# Reshaping a nanobody against YosR, substitution by substitution

A phenylalanine sits in a loop of YosR, the SPBc2 prophage-derived thioredoxin-like protein, and its aromatic ring was where all three binding loops of a designed nanobody met. That 120-residue nanobody was the starting point here. Every structure and every change in binding described below was computed, not measured.

The target sequence: MKVQVLTTPGCSTCNTLEKMLEKLGIHYDLIDVTEEPEFLEKYPIFTAPGLVIDDKLEFVGIPKLVELEKKLSK

The starting nanobody: QLQLVESGGGLVQAGGSMRLSCAASGTSSSYVFGWHRQAPGKQRELVARILGDATEYDDSVKGRFTISRDNTKNTVYLQMNSLKVEDTAVYYCAAITAIRFLLSEEFDYWGQGTQVTVSS

In silico complex, binder last:
Amino acid sequence: MKVQVLTTPGCSTCNTLEKMLEKLGIHYDLIDVTEEPEFLEKYPIFTAPGLVIDDKLEFVGIPKLVELEKKLSK
Amino acid sequence: QLQLVESGGGLVQAGGSMRLSCAASGTSSSYVFGWHRQAPGKQRELVARILGDATEYDDSVKGRFTISRDNTKNTVYLQMNSLKVEDTAVYYCAAITAIRFLLSEEFDYWGQGTQVTVSS
Repeated sequence: MKVQVLTTPGCSTCNTLEKMLEKLGIHYDLIDVTEEPEFLEKYPIFTAPGLVIDDKLEFVGIPKLVELEKKLSK
Repeated sequence: QLQLVESGGGLVQAGGSMRLSCAASGTSSSYVFGWHRQAPGKQRELVARILGDATEYDDSVKGRFTISRDNTKNTVYLQMNSLKVEDTAVYYCAAITAIRFLLSEEFDYWGQGTQVTVSS
């Protein structure tokens, strides 16, 4: 399972999502879209964070824990 | 620099439809495009925005208005259906690079506006 967090510099909501993933024991990559802008072309978001799971944009912003756990099961 | 030219405004009866066009010319950077409107005596407000396949709408126009983009013509559209007198405003096309939008949420480029008048 590949998990990527689309982030911007200084994004406090991004830090919150990162902490949620860490508490769930999920490994993830941080993708700073200001350094890798092709990720915004592939995964358009109007606000950070974006949560990409197995090459699909699944959430924008902070998901509810129940919905996040459901998507990460398997 | 990105240049934006609106067209398609005019007079329409309530319940009618109208399509606004925004021709964009300039750089090939990824842009958020938005339609905004300003009614007399009111502040300019976001109506709809588009980035790639992502769209968002103000609640007052959801289900009635559709923003779309034709990449081959570099043109952004606003299809307005079931128009109400309250939709009367000057409509502006606006744009900003996707990265700058995530950092500021302010649009950098603005068209001159087109008047939409909905009569009862």

The phenylalanine is target F46. Around it lay binder V32 from CDR1, R49, L51, A54 and E56 from CDR2, and F101 and L102 from CDR3. CDR2 also covered target P44, while CDR3 reached T8, T34, L40, I45 and T47. In each round, a script chose substitutions and applied them to the current lead, the best design up to that point.

## Round 1: V to Y at position 32

V to Y at position 32 rendered the binder less potent in the prediction. This CDR1 valine had rested against target F46, and with tyrosine the complex could not be modelled reliably. A large ring may not have fitted among the side chains already gathered there. The starting design remained the current lead.

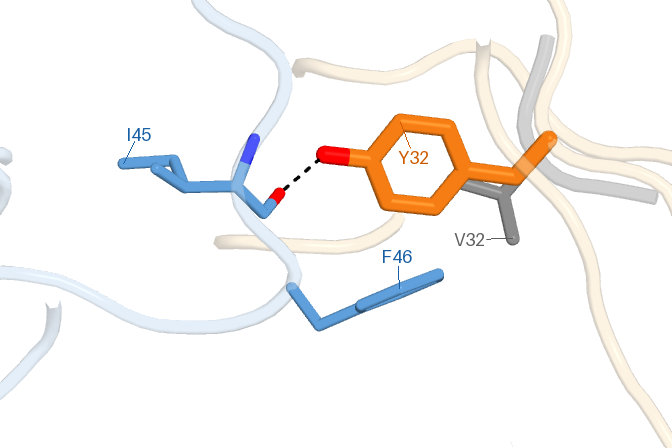
V to Y at position 32 near target I45 and F46, with the old side chain in gray, the new one in orange and target residues in blue. Each close-up shows one of several predicted models, with close polar atoms joined by dashes; the discussion ignores those that don't recur across predictions.

## Round 2: I to F at position 99

Set against the current lead, I to F at position 99 was predicted to underperform. The CDR3 isoleucine had touched target T34, whereas the phenylalanine variant found no dependable placement. Both residues are hydrophobic, so size or shape was the likelier problem. The substitution was dropped.

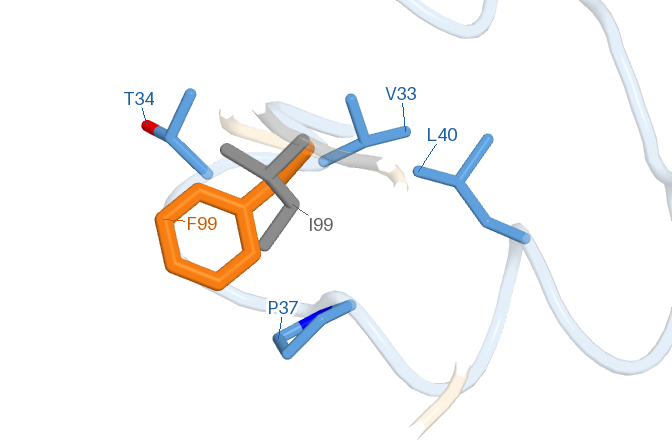
I to F at position 99, with target V33, T34, P37 and L40.

## Round 3: R to Y at position 49

R to Y at position 49 made for a worse predicted binder. In CDR2, the arginine had lain against target F46, as its long chain and flat, charged tip are well suited to do. Tyrosine can also pair with a ring, but this model was too uncertain to show why it fell short. Arginine stayed.

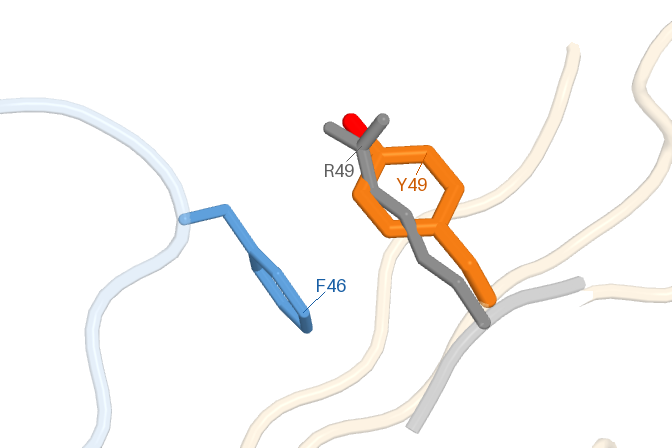
R to Y at position 49 beside target F46.

## Round 4: I to V at position 99

The variant with I to V at position 99 was expected to bind more tightly than the current lead. Valine kept the contact with target T34 and added P37, while neighbouring binder A98 came to rest on target L40. Together with round 2, this suggested that a smaller side chain let CDR3 settle closer to the target's helix. This design became the current lead.

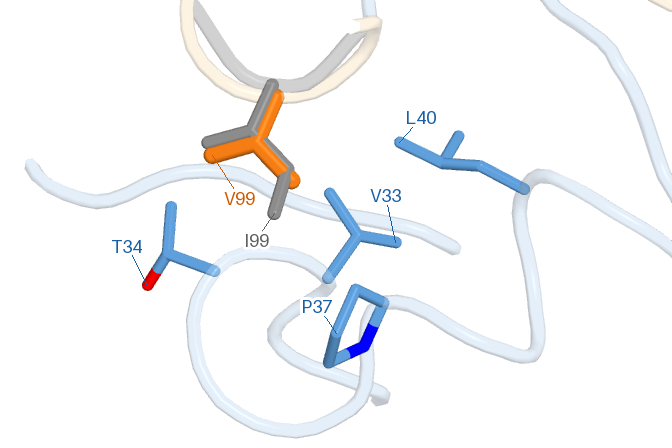
I to V at position 99, with target V33, T34, P37 and L40.

## Round 5: E to D at position 56

With E to D at position 56, the complex was predicted to form about as readily as before. Both acids touched target F46 from CDR2, so the extra carbon of glutamate apparently mattered little. The current lead kept E56.

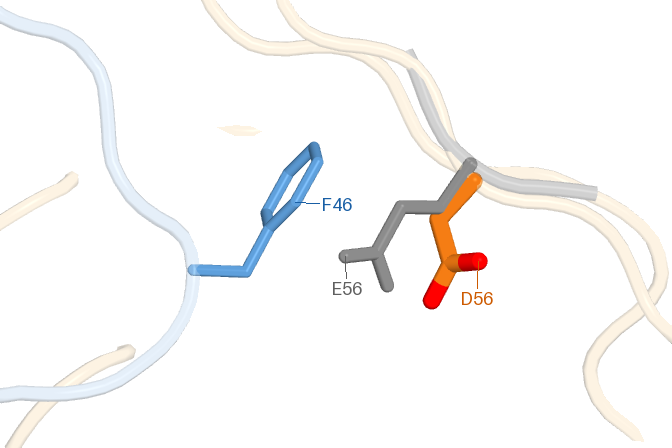
E to D at position 56 beside target F46.

## Round 6: A to Y at position 54

Once A to Y at position 54 was present, the binder's modelled hold loosened sharply. The CDR2 alanine had tucked its methyl group against target P44 and F46. No trustworthy arrangement emerged for tyrosine, which plausibly needed more room than that spot offered. It was not kept.

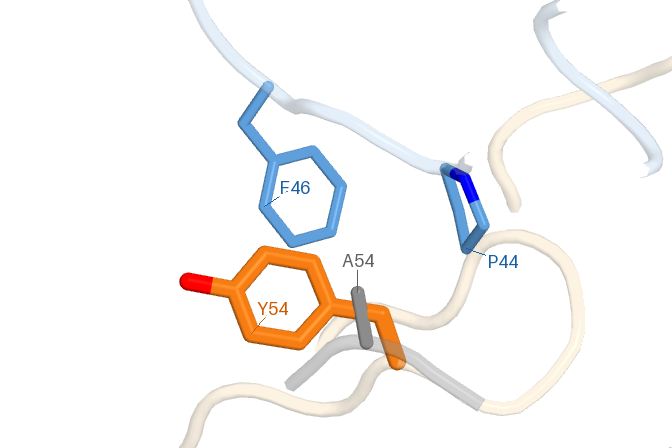
A to Y at position 54, with target P44 and F46.

## Round 7: F to I at position 101 and L to F at position 102

F to I at position 101 and L to F at position 102 together left the binder far less potent, as computed. Binder F101 had leaned on target F46, which isoleucine only grazed. F102 kept the leucine's target partners and added V33, but binder L103 lost T8 and T34.

The larger ring may have displaced its CDR3 neighbour, although neither substitution was tested alone. Both were discarded.

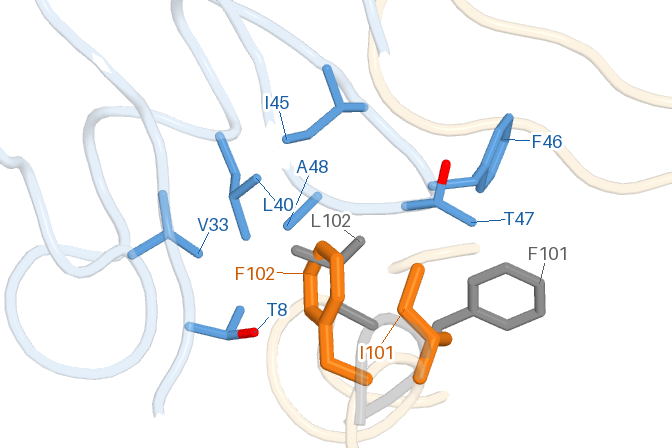
F to I at position 101 and L to F at position 102, with target T8, V33, L40 and I45 through A48.

## Round 8: F to M at position 101

In predicted binding, F to M at position 101 roughly matched the current lead. Methionine merely brushed target F46, where phenylalanine had made full contact. That contact thus seemed dispensable, at least with a flexible hydrophobic replacement. With nothing gained, F101 stayed.

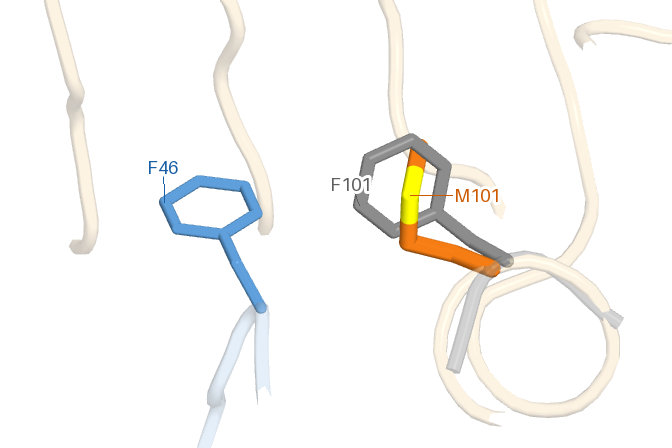
F to M at position 101 beside target F46.

## Round 9: E to G at position 106

E to G at position 106 brought essentially no change in computed binding. Neither residue made lasting contact with the target from this part of CDR3, which probably explains why losing a charge had so little effect. The current lead was unchanged.

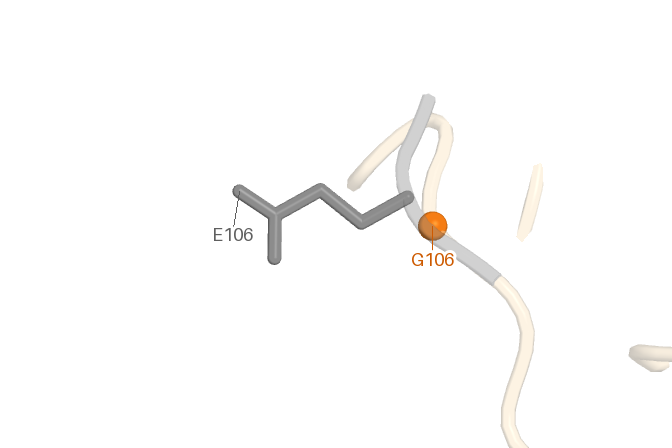
E to G at position 106, with no target residue near enough to draw.

## Round 10: L to Y at position 103

The variant carrying L to Y at position 103 was expected to bind less tightly than the current lead. Tyrosine met target T8 and T34 just as leucine had, but next door, binder L102 lost target I45. The bulkier residue may have nudged CDR3 out of place, and leucine was retained.

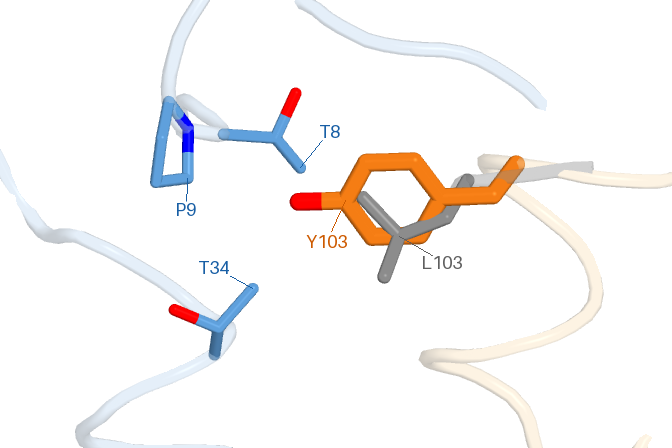
L to Y at position 103, with target T8, P9 and T34.

## Round 11: S to R at position 30 and A to Y at position 54

After S to R at position 30 and A to Y at position 54, the complex was predicted to form less readily. In CDR1, serine's hydrogen bond to target E41 gave way to a salt bridge, and the arginine also lay against P37. Binder Y54 touched target I45 as well as alanine's partners, P44 and F46.

The setback was smaller than with tyrosine alone in round 6, so the new charge pair may have offset part of its cost. Neither substitution was carried forward.

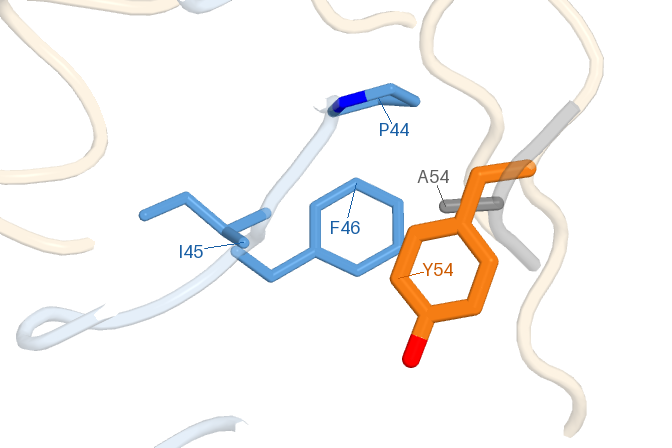
A to Y at position 54, with target P44, I45 and F46.

## Round 12: S to Y at position 29 and L to S at position 51

With S to Y at position 29 and L to S at position 51 in place, the predicted grip loosened. The CDR1 tyrosine rested on target E41, which serine had hardly reached. In CDR2, binder S51 kept target F46 but lost leucine's contact with P44. Giving up that hydrophobic cover may have outweighed the gain, though the two effects could not be separated. The pair was dropped.

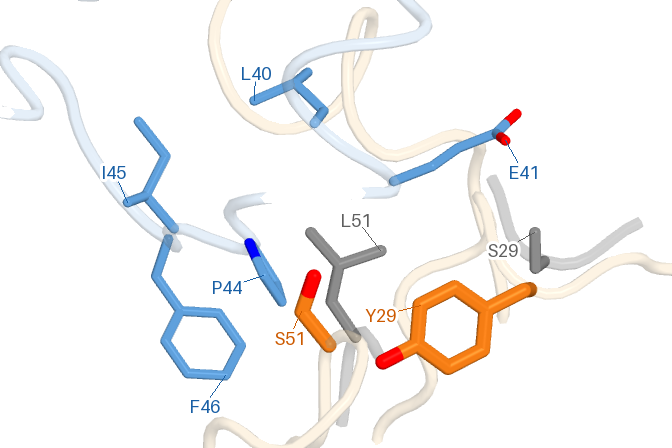
S to Y at position 29 and L to S at position 51, with target L40, E41, P44, I45 and F46.

## Round 13: L to P at position 51 and E to R at position 56

L to P at position 51 and E to R at position 56 rendered the modelled binder much less potent. Proline held on to target F46 but not P44, and arginine gave up glutamate's contact with F46. Binder D53 now touched F46 and formed hydrogen bonds to the target backbone at F46 and T47. Meanwhile, binder R49, A98 and L102 lost target F46, L40 and I45, respectively.

A constrained backbone, a reversed charge or both seemed to have shifted the whole interface. The current lead stood.

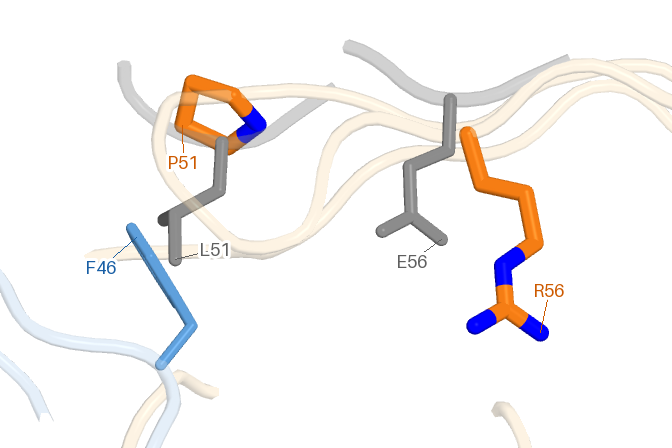
L to P at position 51 and E to R at position 56 near target F46, with the old binder laid onto the new pose.

## Round 14: F to L at position 101 and L to G at position 103

Compared with the current lead, F to L at position 101 plus L to G at position 103 fell far behind in predicted binding. The original residues had covered target F46, T8 and T34, and the variant could not be placed with confidence. Since position 101 had tolerated methionine, removing the side chain at 103 was the more likely cause, but that remained unproven. Neither was kept.

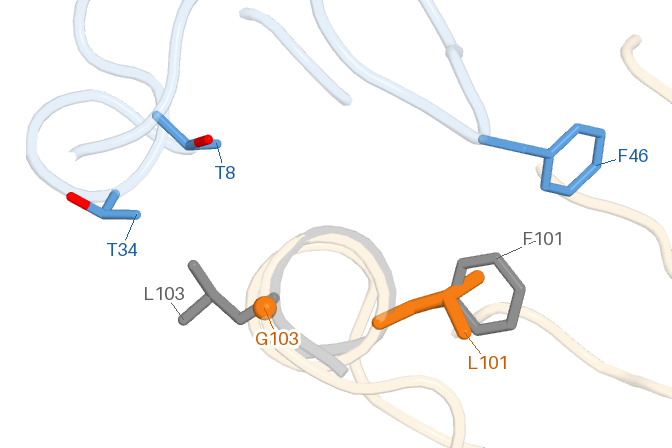
F to L at position 101 and L to G at position 103, with target T8, T34 and F46.

## Round 15: S to G at position 30 and G to V at position 52

S to G at position 30 and G to V at position 52 gave a better predicted binder. Binder G30 still formed a hydrogen bond to target E41, using its backbone. In CDR2, G52 had made no lasting contact, whereas valine settled against target E41 and P44.

Filling unused space with a compact hydrophobic group is an appealing explanation, but this round could not divide the credit. Both substitutions entered the current lead.

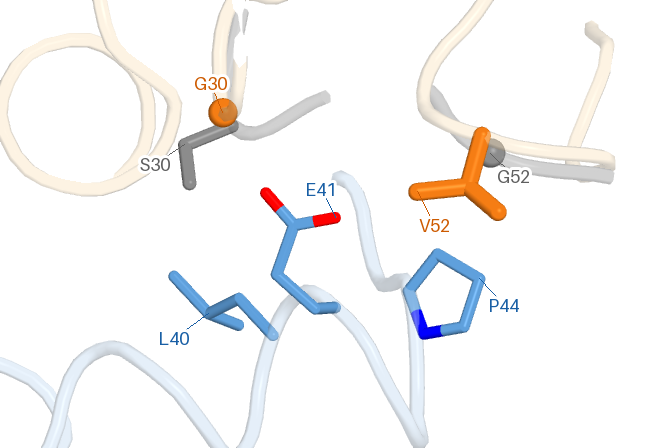
S to G at position 30 and G to V at position 52, with target L40, E41 and P44.

## Round 16: S to G at position 104

The variant with S to G at position 104 was expected to bind more tightly than the current lead. Neither residue consistently touched the target, and binder L102 lost target T8, so the contacts did not explain the gain. Glycine may have eased a bend in the CDR3 backbone. It was carried forward.

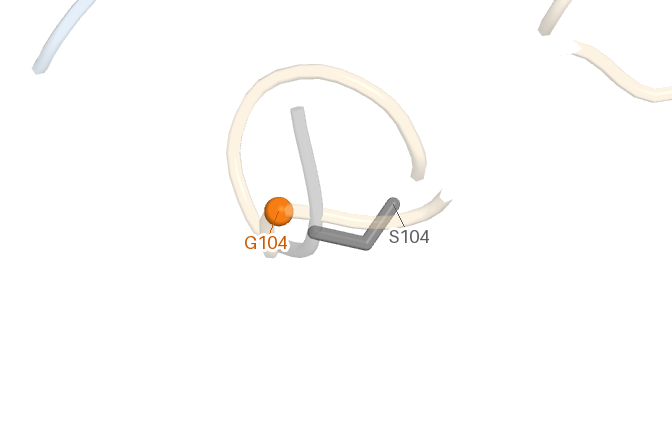
S to G at position 104, with no target residue within drawing range.

## Round 17: V to G at position 52 and A to F at position 54

Given V to G at position 52 and A to F at position 54, the complex was predicted to form far less readily. Glycine lost valine's contact with target E41 and only skimmed P44. Phenylalanine touched target P44 and F46, as alanine had, and binder V99 picked up target L40.

The result fitted both a useful role for V52 and the earlier trouble with rings at position 54, without distinguishing them. The pair was discarded.

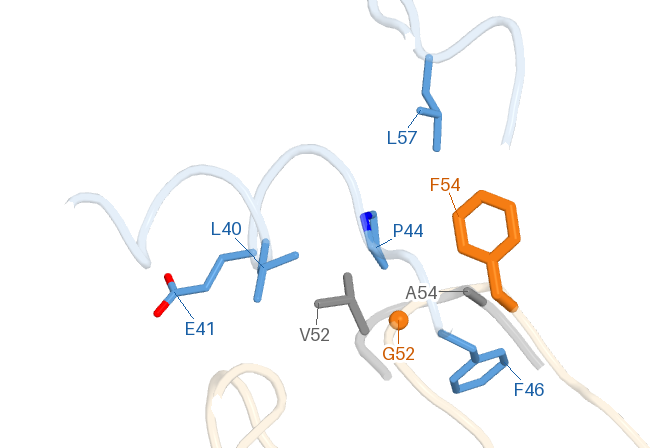
V to G at position 52 and A to F at position 54, with target L40, E41, P44, F46 and L57.

## Round 18: E to A at position 56 and A to V at position 98

With E to A at position 56 and A to V at position 98 present, the computed hold weakened greatly. Binder E56 had rested on target F46 and A98 on target L40, and the new model was too uncertain to interpret. Lost contact at 56, crowding at 98 or both could have been responsible. Neither was adopted.

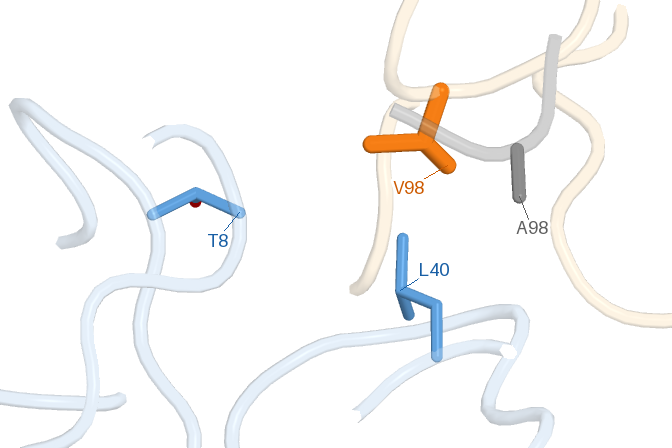
A to V at position 98, with target T8 and L40.

## The resulting design

The best design came from round 16. It combined S to G at position 30, G to V at position 52, I to V at position 99 and S to G at position 104. Its predicted binding was far better than that of the starting nanobody, and its interface was modelled with confidence.

Its sequence: QLQLVESGGGLVQAGGSMRLSCAASGTSSGYVFGWHRQAPGKQRELVARILVDATEYDDSVKGRFTISRDNTKNTVYLQMNSLKVEDTAVYYCAAITAVRFLLGEEFDYWGQGTQVTVSS

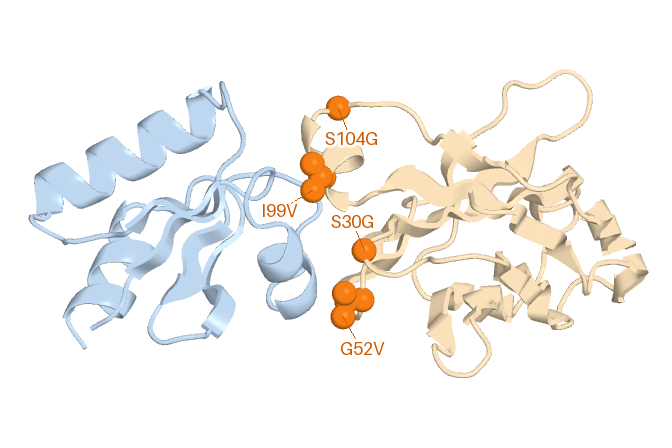
The whole final complex, with the target in pale blue, the binder in pale orange and side chains that differ from the start as orange spheres.

## What YosR wants from a binder

The predictions favored a snug, largely hydrophobic collar around target F46, built from binder V32, R49, L51, A54, E56, F101 and L102. Position 56 accepted either acid and position 101 accepted methionine, while R49 did better than tyrosine.

Beyond that collar, they favored modest aliphatic side chains: binder L51, V52 and A54 over target P44, A98 on L40, and V99 on T34 and P37. Leucines suited positions 102 and 103, the first spanning target L40 and I45 through T47, the second covering T8 and T34. Glycine was favored at 104 and, alongside V52, at 30, where it preserved the hydrogen bond to target E41.

The main thing to avoid was added aromatic bulk. Every variant with a new aromatic ring at 32, 49, 54, 99, 102 or 103 was predicted to bind worse, even when it gained contacts. Pairs that removed L51 or L103 also fared poorly, so the predictions favored keeping those leucines and adjusting the fit around them in small steps.